Interface mutations in a minibinder against the ribonuclease P protein component

The site on the ribonuclease P protein component of Scrofimicrobium canadense posed a problem of mixed chemistry. Arginine and lysine side chains projected from a helix, interspersed with nonpolar groups from that helix and from neighbouring strands and loops. A binder had to cover the nonpolar surface while compensating any charged groups that it shielded from water.

Target sequence: MLSRLNRMVDGQDFGRSMRCGVKCGNGLLTIAIAVPDEGAAISVSPLVGFTISKREIPLAVDRNRVKRRLRHLMRERLDRLPSGSKVVVLARSRASSASYTCLAKAVDELLGRAIEKLGDK

Starting binder sequence (94 residues): DLEELLREFEELAKEFKEFAKNEEFRDPKENYLVMEAYEMIEDVDDVMEDLKKKKRKSKDSKAVRKAEKAAKENIKEYIKSMKEVIRELKKRHQ

Folding the sequences together gives this model.
């Protein structure tokens, strides 16, 4: 089994994005984006993490289905993310019953709102 | 059947790790694909842990068989996804 230390998105990154980043949410998802401090590596790839609460979605197979769909959606949207950003996508319980199209609309809406807020900083 | 699926996924995970160990990834898409592969490995571990708990706690053999069927379907999807990720990484990295 791979160590969690081989992943760039861990509990510290998640907590920082949720505390210090710009957050936008709706009934399906919350997206948080933290950008690096001034002077960080300009060409560093964004890191994306996915969190699905076991409390809200108790079965691993159901959580995995939501994660696979969200991973694919975010893969197609990487060019919208700031360099060096750390992005967390949190799925609410309703995400497990949403259509792929509804998830895509939620991702696009929330990314747009979050990126706009980052520009306002 | 489940054991065979898990073995197949474990072989793909080993192939990915050997590839990732020897290569340097620079563009955002490659880094994302690498993250996907590592997360899929953890997802399969989570599925097997949940199934293990279900088998320990449940006396309902029908419910256990249903859970095992769902786990098999889940792992089949991860096999497909890992093959795609490895193929895409090798294509982009050439």
């Amino acid at each position: 089994m791979l160590s969690r230390l081989n992943r760039m998105v861990d509990g510290q990154d998640f907590g920082r994005s949720m505390r210090c980043g710009v957050k936008c949410g709706n009934g399906l998802l919350t997206i948080a984006i933290a950008v690096p401090d001034e002077g960080a590596a300009i060409s560093v790839s964004p890191l994306v993490g996915f969190t699905i609460s076991k409390r809200e979605i108790p079965l691993a197979v159901d959580r995995n289905r939501v994660k696979r769909r969200l991973r694919h959606l975010m893969r197609e949207r990487l060019d919208r993310l700031p360099s060096g950003s750390k992005v967390v996508v949190l799925a609410r319980s309703r995400a497990s019953s949403a259509s792929y199209t509804c998830l895509a609309k939620a991702v696009d809406e929330l990314l747009g709102r979050a990126i706009e807020k980052l520009g306002d900083k | 059947d489940l054991e065979e699926l898990l073995r197949e996924f474990e072989e793909l995970a080993k192939e990915f790790k050997e590839f990732a160990k020897n290569e340097e990834f620079r563009d955002p898409k490659e880094n994302y694909l690498v993250m996907e592969a590592y997360e899929m490995i953890e997802d399969v571990d989570d599925v097997m842990e949940d199934l293990k708990k279900k088998k320990r706690k449940s006396k309902d053999s029908k419910a256990v068989r249903k859970a095992e069927k769902a786990a098999k379907e889940n792992i089949k999807e991860y096999i497909k996804s890992m093959k795609e990720v490895i193929r895409e990484l090798k294509k982009r990295h050439q």

The binder faced the site with its second and third helices. All structures and effects described here were derived from computational prediction and assessment of the interface, and none was measured. Each mutant was compared with the parent sequence, meaning the best design up to that point, and its mutations were carried forward only where stated. All mutations were in the binder.

Mutant 1. P28A replaced a proline at the start of helix 2 that only grazed target S45, P46 and L78. Predicted binding was stronger, and the mutation entered the parent sequence. A28 formed a backbone hydrogen bond with target S45, possibly because removing the proline ring freed the local backbone.

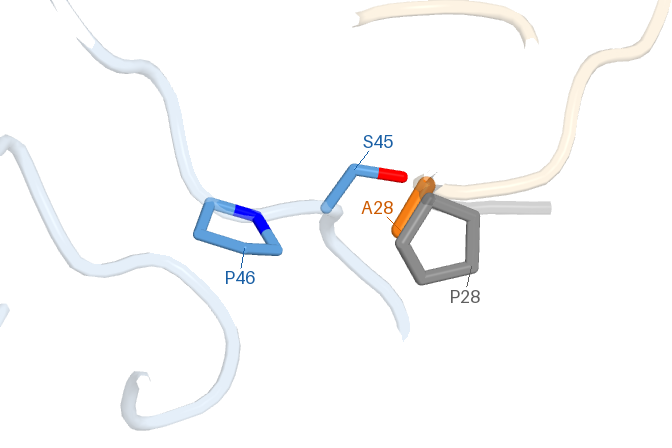
P28A is shown with the old side chain in gray, the new one in orange, and target S45 and P46 in blue. The close-ups each come from a single predicted structure, whose polar contacts are dashed; only those that persist from model to model count as bonds in the text.

Mutant 2. K17R/Y32M/A70E altered all three helices. K17 had no persistent contact, and A70 rested against target V61. Y32 lay among target V48, F50, R71, M74, R75 and L78 and hydrogen-bonded to the R71 backbone. The mutant ranked far lower, and no reliable binding mode emerged. Loss of the aromatic ring or a new charge beside the valine could have been responsible.

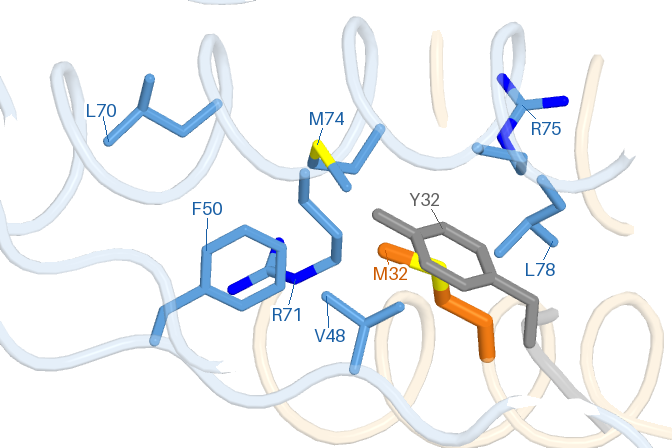
Y32M is shown among target V48, F50, R71, M74, R75 and L78.

Mutant 3. N74Y replaced a helix 3 asparagine that lay against target V61 and hydrogen-bonded to its backbone and to target N64. Predicted affinity decreased sharply. The binder could not be placed with confidence, suggesting that tyrosine was too bulky for this close approach to the target helix.

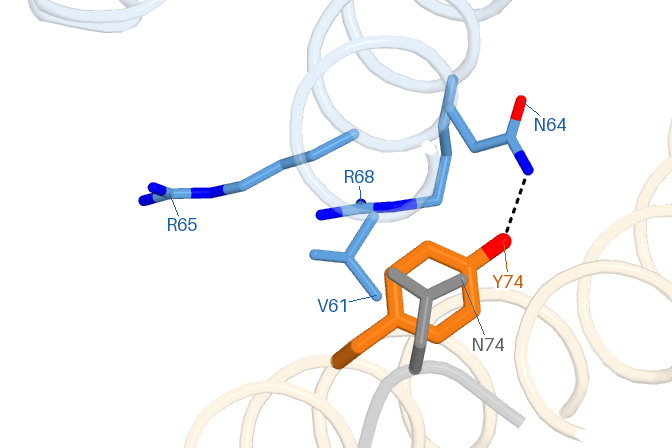
N74Y is shown with target V61, N64, R65 and R68.

Mutant 4. K21V/N74L/E77K changed the noncontacting K21, the same asparagine beside target V61 and N64, and E77, which leaned on target R68. The combination came out far behind in the prediction and gave no dependable complex. Leucine may have fitted poorly at position 74, and K77 may have repelled the arginine.

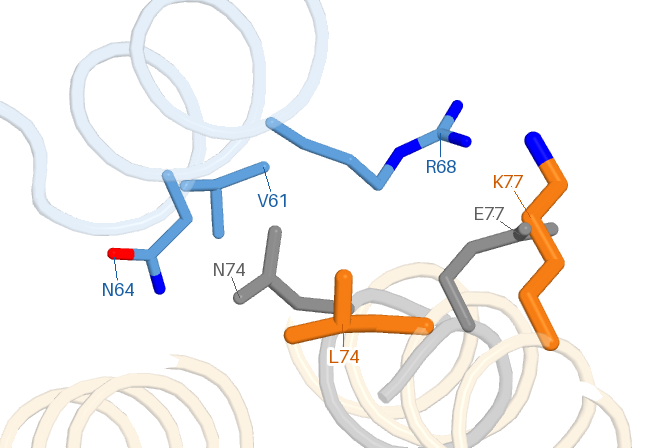
N74L/E77K is shown with target V61, N64 and R68.

Mutant 5. K21R exchanged a helix 1 lysine that made no lasting contact with the target. Predicted binding was essentially unchanged. The arginine also found no steady partner, as expected for a position outside the interface.

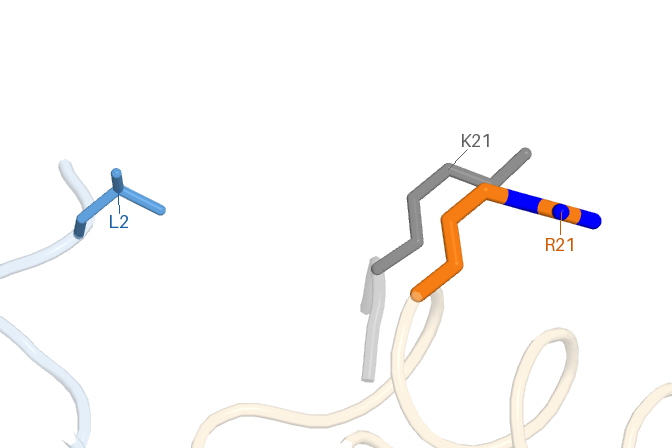
K21R is shown with target L2.

Mutant 6. In A28Q/D50M/E84Q, the original alanine had a backbone hydrogen bond with target S45, and E84 brushed target R75. D50, in helix 2, sat against target A60 and hydrogen-bonded to its backbone. The mutations were predicted to weaken binding greatly, and the binder's position became uncertain. Methionine probably could not replace the carboxylate as a hydrogen-bond acceptor, although its effect was not isolated.

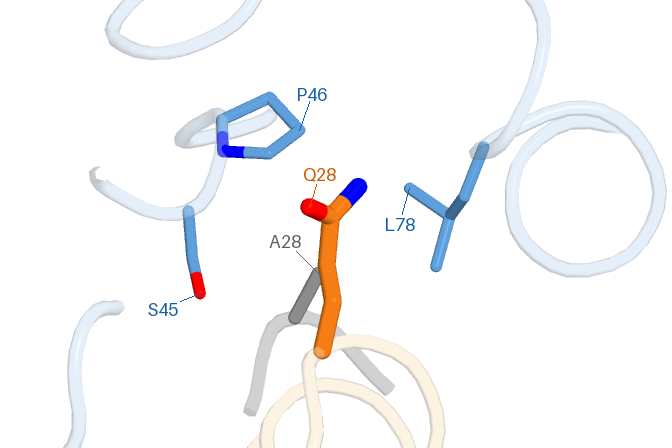
A28Q is shown with target S45, P46 and L78.

Mutant 7. E42S/Y78D/H93N replaced a glutamate salt-bridged to target R7, a helix 3 tyrosine lying against target N64 and R68, and a noncontacting histidine. The mutant ranked higher and became the parent sequence. D78 formed a salt bridge with target R68, whereas S42 and N93 had no stable partners. Binder N74 traded its hydrogen bond with target N64 for one with R68, and binder E36 lost its packing against target R75. The new charge pair was the likeliest source of the gain, though the three mutations were not separated.

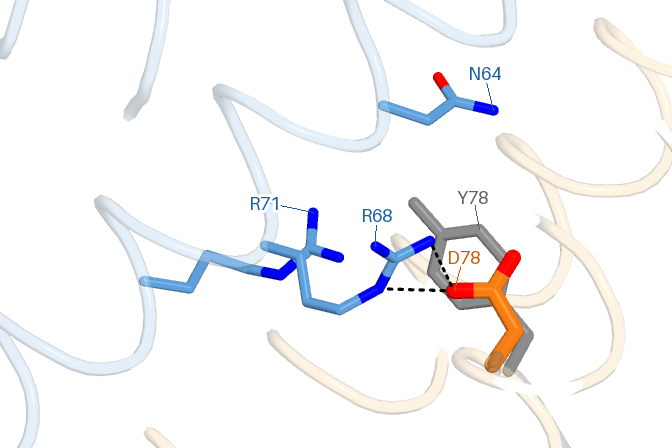
Y78D is shown with target N64, R68 and R71.

Mutant 8. D27E/A28N/D50L changed two residues that now only skirted the region around target S45, together with the aspartate bonded to the backbone of target A60. Predicted binding was much weaker. No trustworthy complex was obtained, perhaps because leucine could not accept that hydrogen bond, though A28N may also have contributed.

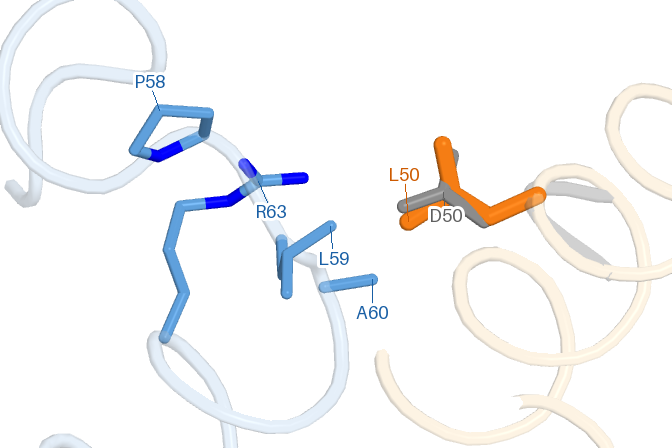
D50L is shown with target P58, L59, A60 and R63, with the mutant superimposed on the parent's pose.

Mutant 9. E24I/Y32D/S81N replaced a loop glutamate touching target M1, the tyrosine in the patch around target V48, F50 and M74, and a serine at the edge of target R68. Predicted affinity decreased. D32 formed salt bridges with target R71 and R75 but lacked the tyrosine's nonpolar partners, while I24 and N81 made only marginal contact. The binder shifted, bringing its V34 against target L5 and losing the links of its D43, D50 and N74 by salt bridge to target R71, packing with A60 and hydrogen bond to the V61 backbone, respectively. Charge pairing apparently did not compensate for the lost ring.

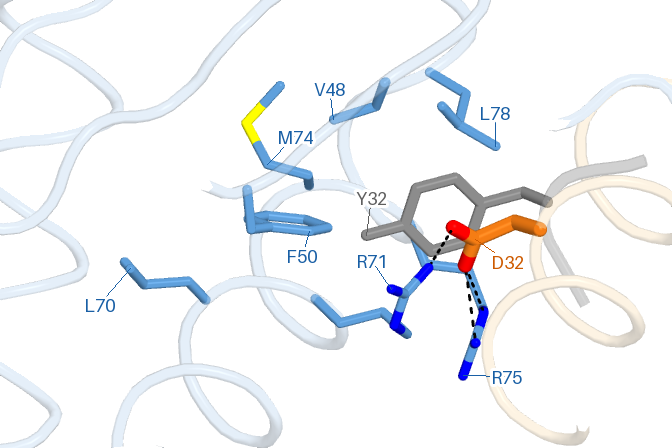
Y32D is shown among target V48, F50, R71, M74, R75 and L78.

Mutant 10. S81E replaced the helix 3 serine that scarcely reached target R68. The mutant ranked about level with the parent sequence. E81 contacted target R68, hydrogen-bonded to H72 and formed a salt bridge with R75, and binder Y38 met target R7. These added contacts did not explain the unchanged rank.

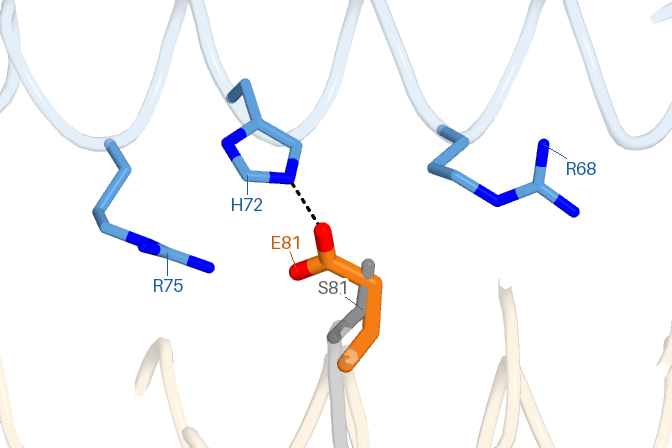
S81E is shown with target R68, H72 and R75.

Mutant 11. D27L/V34I/N74Q changed a loop residue grazing target S45, a noncontacting valine, and the asparagine hydrogen-bonded to target V61 and R68. It fell far behind in the prediction. Q74 contacted and hydrogen-bonded to target N64 instead, and binder V47 lost contact with target A60. L27 had no steady partner, and I34 only brushed target S3. The longer side chain at position 74 may have disturbed the close fit.

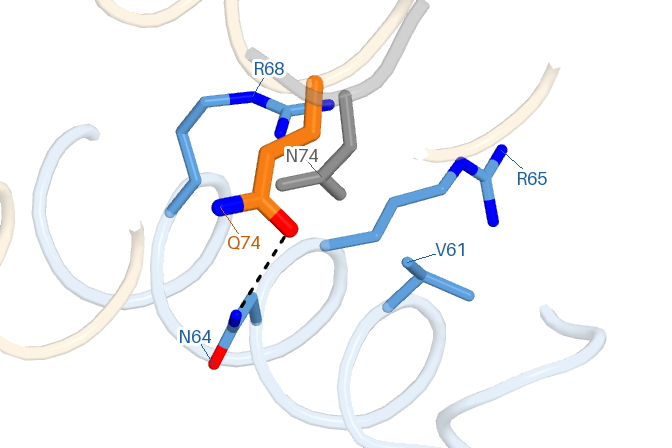
N74Q is shown with target V61, N64, R65 and R68.

Mutant 12. Y32F/V47R/D78E altered the tyrosine bonded to the backbone of target R71, a valine against target A60 and V61, and the aspartate paired with target R68. Predicted affinity dropped steeply, with no well-defined binding mode. An arginine forced against a small nonpolar patch on a basic target was a plausible cause, but the missing hydroxyl or the longer acid could also have mattered.

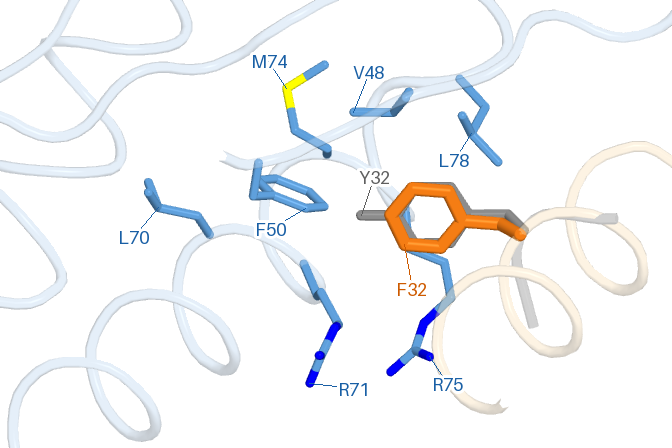
Y32F is shown among target V48, F50, R71, M74, R75 and L78.

Mutant 13. E24Q neutralized the loop glutamate that touched target M1. Predicted affinity stayed about the same. Q24 made no persistent contact, while binder Y38 gained one with target L2, suggesting that these peripheral contacts were minor or interchangeable.

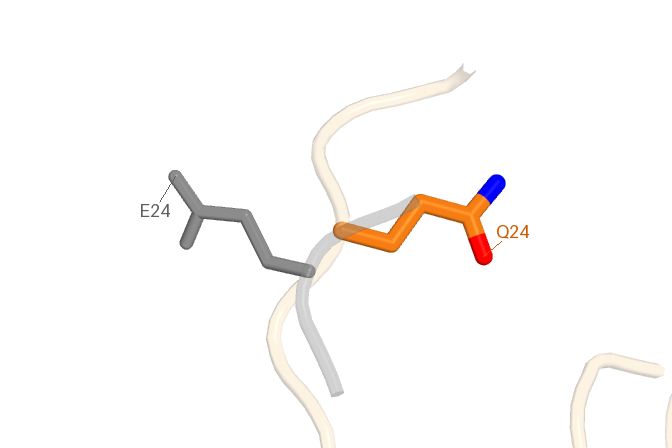
E24Q is shown with the parent binder superimposed on the mutant's pose and no target residue near enough to draw.

Mutant 14. Y38N/D50E/D78R replaced a tyrosine grazing target R4 and the aspartates that engaged target A60 and R68. The mutant ranked much lower and could not be positioned reliably. R78 probably repelled target R68, and E50 may have been too long to preserve the backbone hydrogen bond.

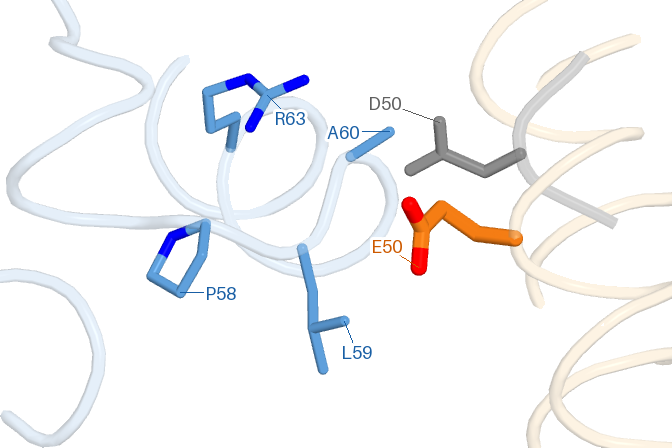
D50E is shown with target P58, L59, A60 and R63.

Mutant 15. A28V/L33M/A71K changed an alanine lightly touching target S45, P46 and L78, a leucine against target R75, and an alanine at the margin of target V61. Predicted binding was far weaker. V28 and K71 made fuller contact with those same partners, and M33 still met R75. However, binder Y32 lost target F50, binder V47 lost target A60, and binder D43 lost its backbone hydrogen bond with target N64. The larger side chains may have propped the surfaces apart.

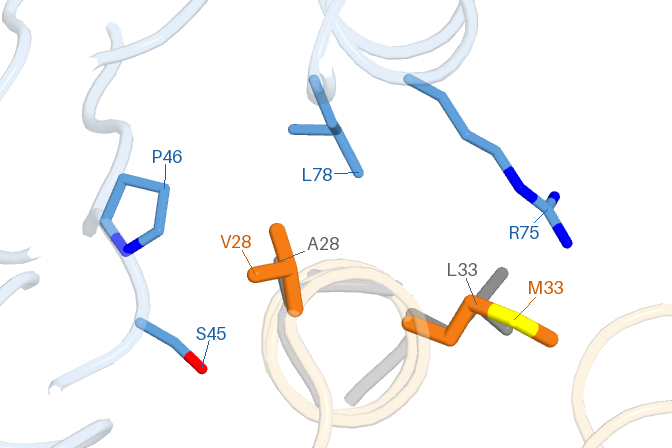
A28V/L33M is shown with target S45, P46, R75 and L78.

Mutant 16. E24L/A70V/E84I replaced residues that respectively touched target M1, touched V61 and formed a salt bridge with R75. The mutant came out roughly even in the prediction. V70 kept the contact with target V61, while L24 and I84 had no stable partners, so both glutamates appeared dispensable.

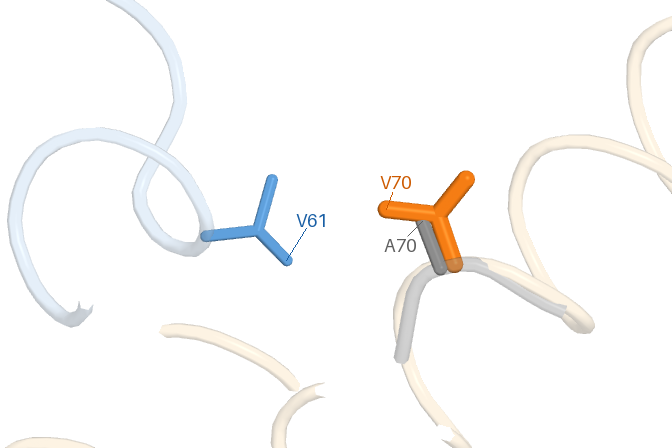
A70V is shown with target V61.

Mutant 17. M40Y/N74S/E88L changed a helix 2 methionine that just reached target R71, the asparagine bonded to target V61 and R68, and a noncontacting glutamate. The combination was predicted to strengthen binding and became the parent sequence. Y40 lay against target R68 and R71, S74 touched V61 without the former hydrogen bonds, and L88 grazed R75. Aromatic rings pack well against arginine, so Y40 may have supplied the gain while serine fitted the restricted space, but neither was tested alone.

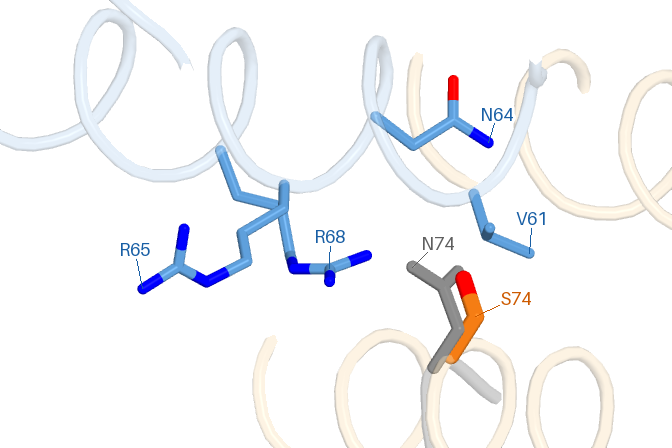
N74S is shown with target V61, N64, R65 and R68.

Mutant 18. D46M replaced a helix 2 aspartate in slight contact with target A60. There was little change in predicted binding. M46 only skimmed target A60, N64 and K67, probably burying too little surface to matter. Elsewhere, binder M35 met target R7, and binder S74 hydrogen-bonded to target R68.

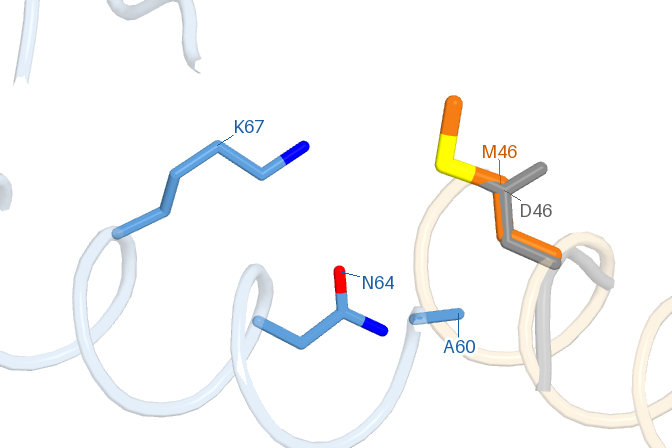
D46M is shown with target A60, N64 and K67.

Mutant 19. D27S replaced the loop aspartate bordering target S45. The rank was practically unaltered. S27 retained the marginal contact, and binder S74 gained a hydrogen bond to target R68. The charge at position 27 seemed unimportant.

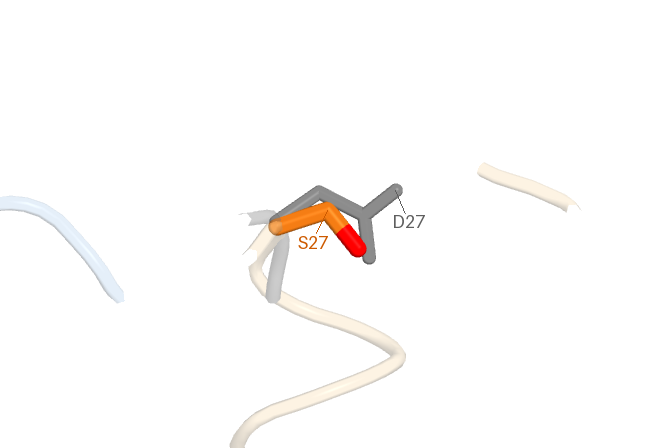
D27S is shown with no target residue near enough to draw.

The best design was mutant 17, which carried P28A/M40Y/E42S/N74S/Y78D/E88L/H93N relative to the start. It ranked far higher than the starting design, and its interface was predicted with confidence.

Final binder sequence: DLEELLREFEELAKEFKEFAKNEEFRDAKENYLVMEAYEYISDVDDVMEDLKKKKRKSKDSKAVRKAEKAAKESIKEDIKSMKEVIRLLKKRNQ

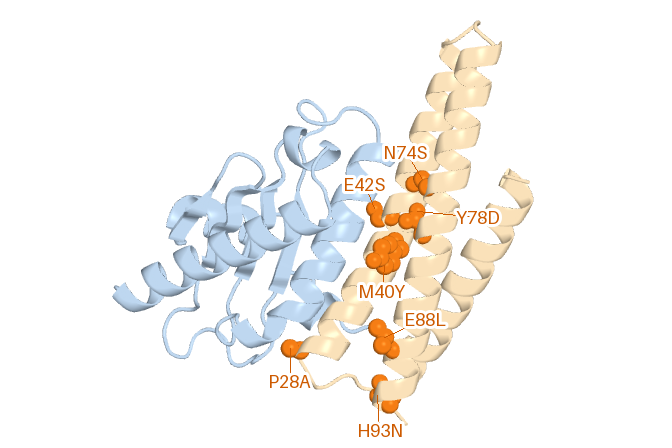
The final complex is shown with the target in pale blue, the binder in pale orange, and side chains that differ from the start as orange spheres.

Overall, the predictions favored a binder with nonpolar contacts at both ends of the site and acidic side chains between them. At one end, binder Y32 covered target V48, F50, M74 and L78 and hydrogen-bonded to the R71 backbone. At the other, binder V47 met target A60 and V61, and binder D50 bonded to the A60 backbone. In between, binder E36, E39, D43 and D78 paired with the basic cluster of target K67, R68, R71 and R75, and the ring of binder Y40 lay against R68 and R71. Small residues suited the close approaches, with alanine at binder position 28 and serine or asparagine at 74.

The predictions disfavored larger side chains at those two positions, replacement of binder Y32 or D50, and new positive charges facing the target helix. Except for N74Y, these warnings rested on combined mutations. Additional contacts at the rim, as from binder position 81, brought no clear predicted benefit.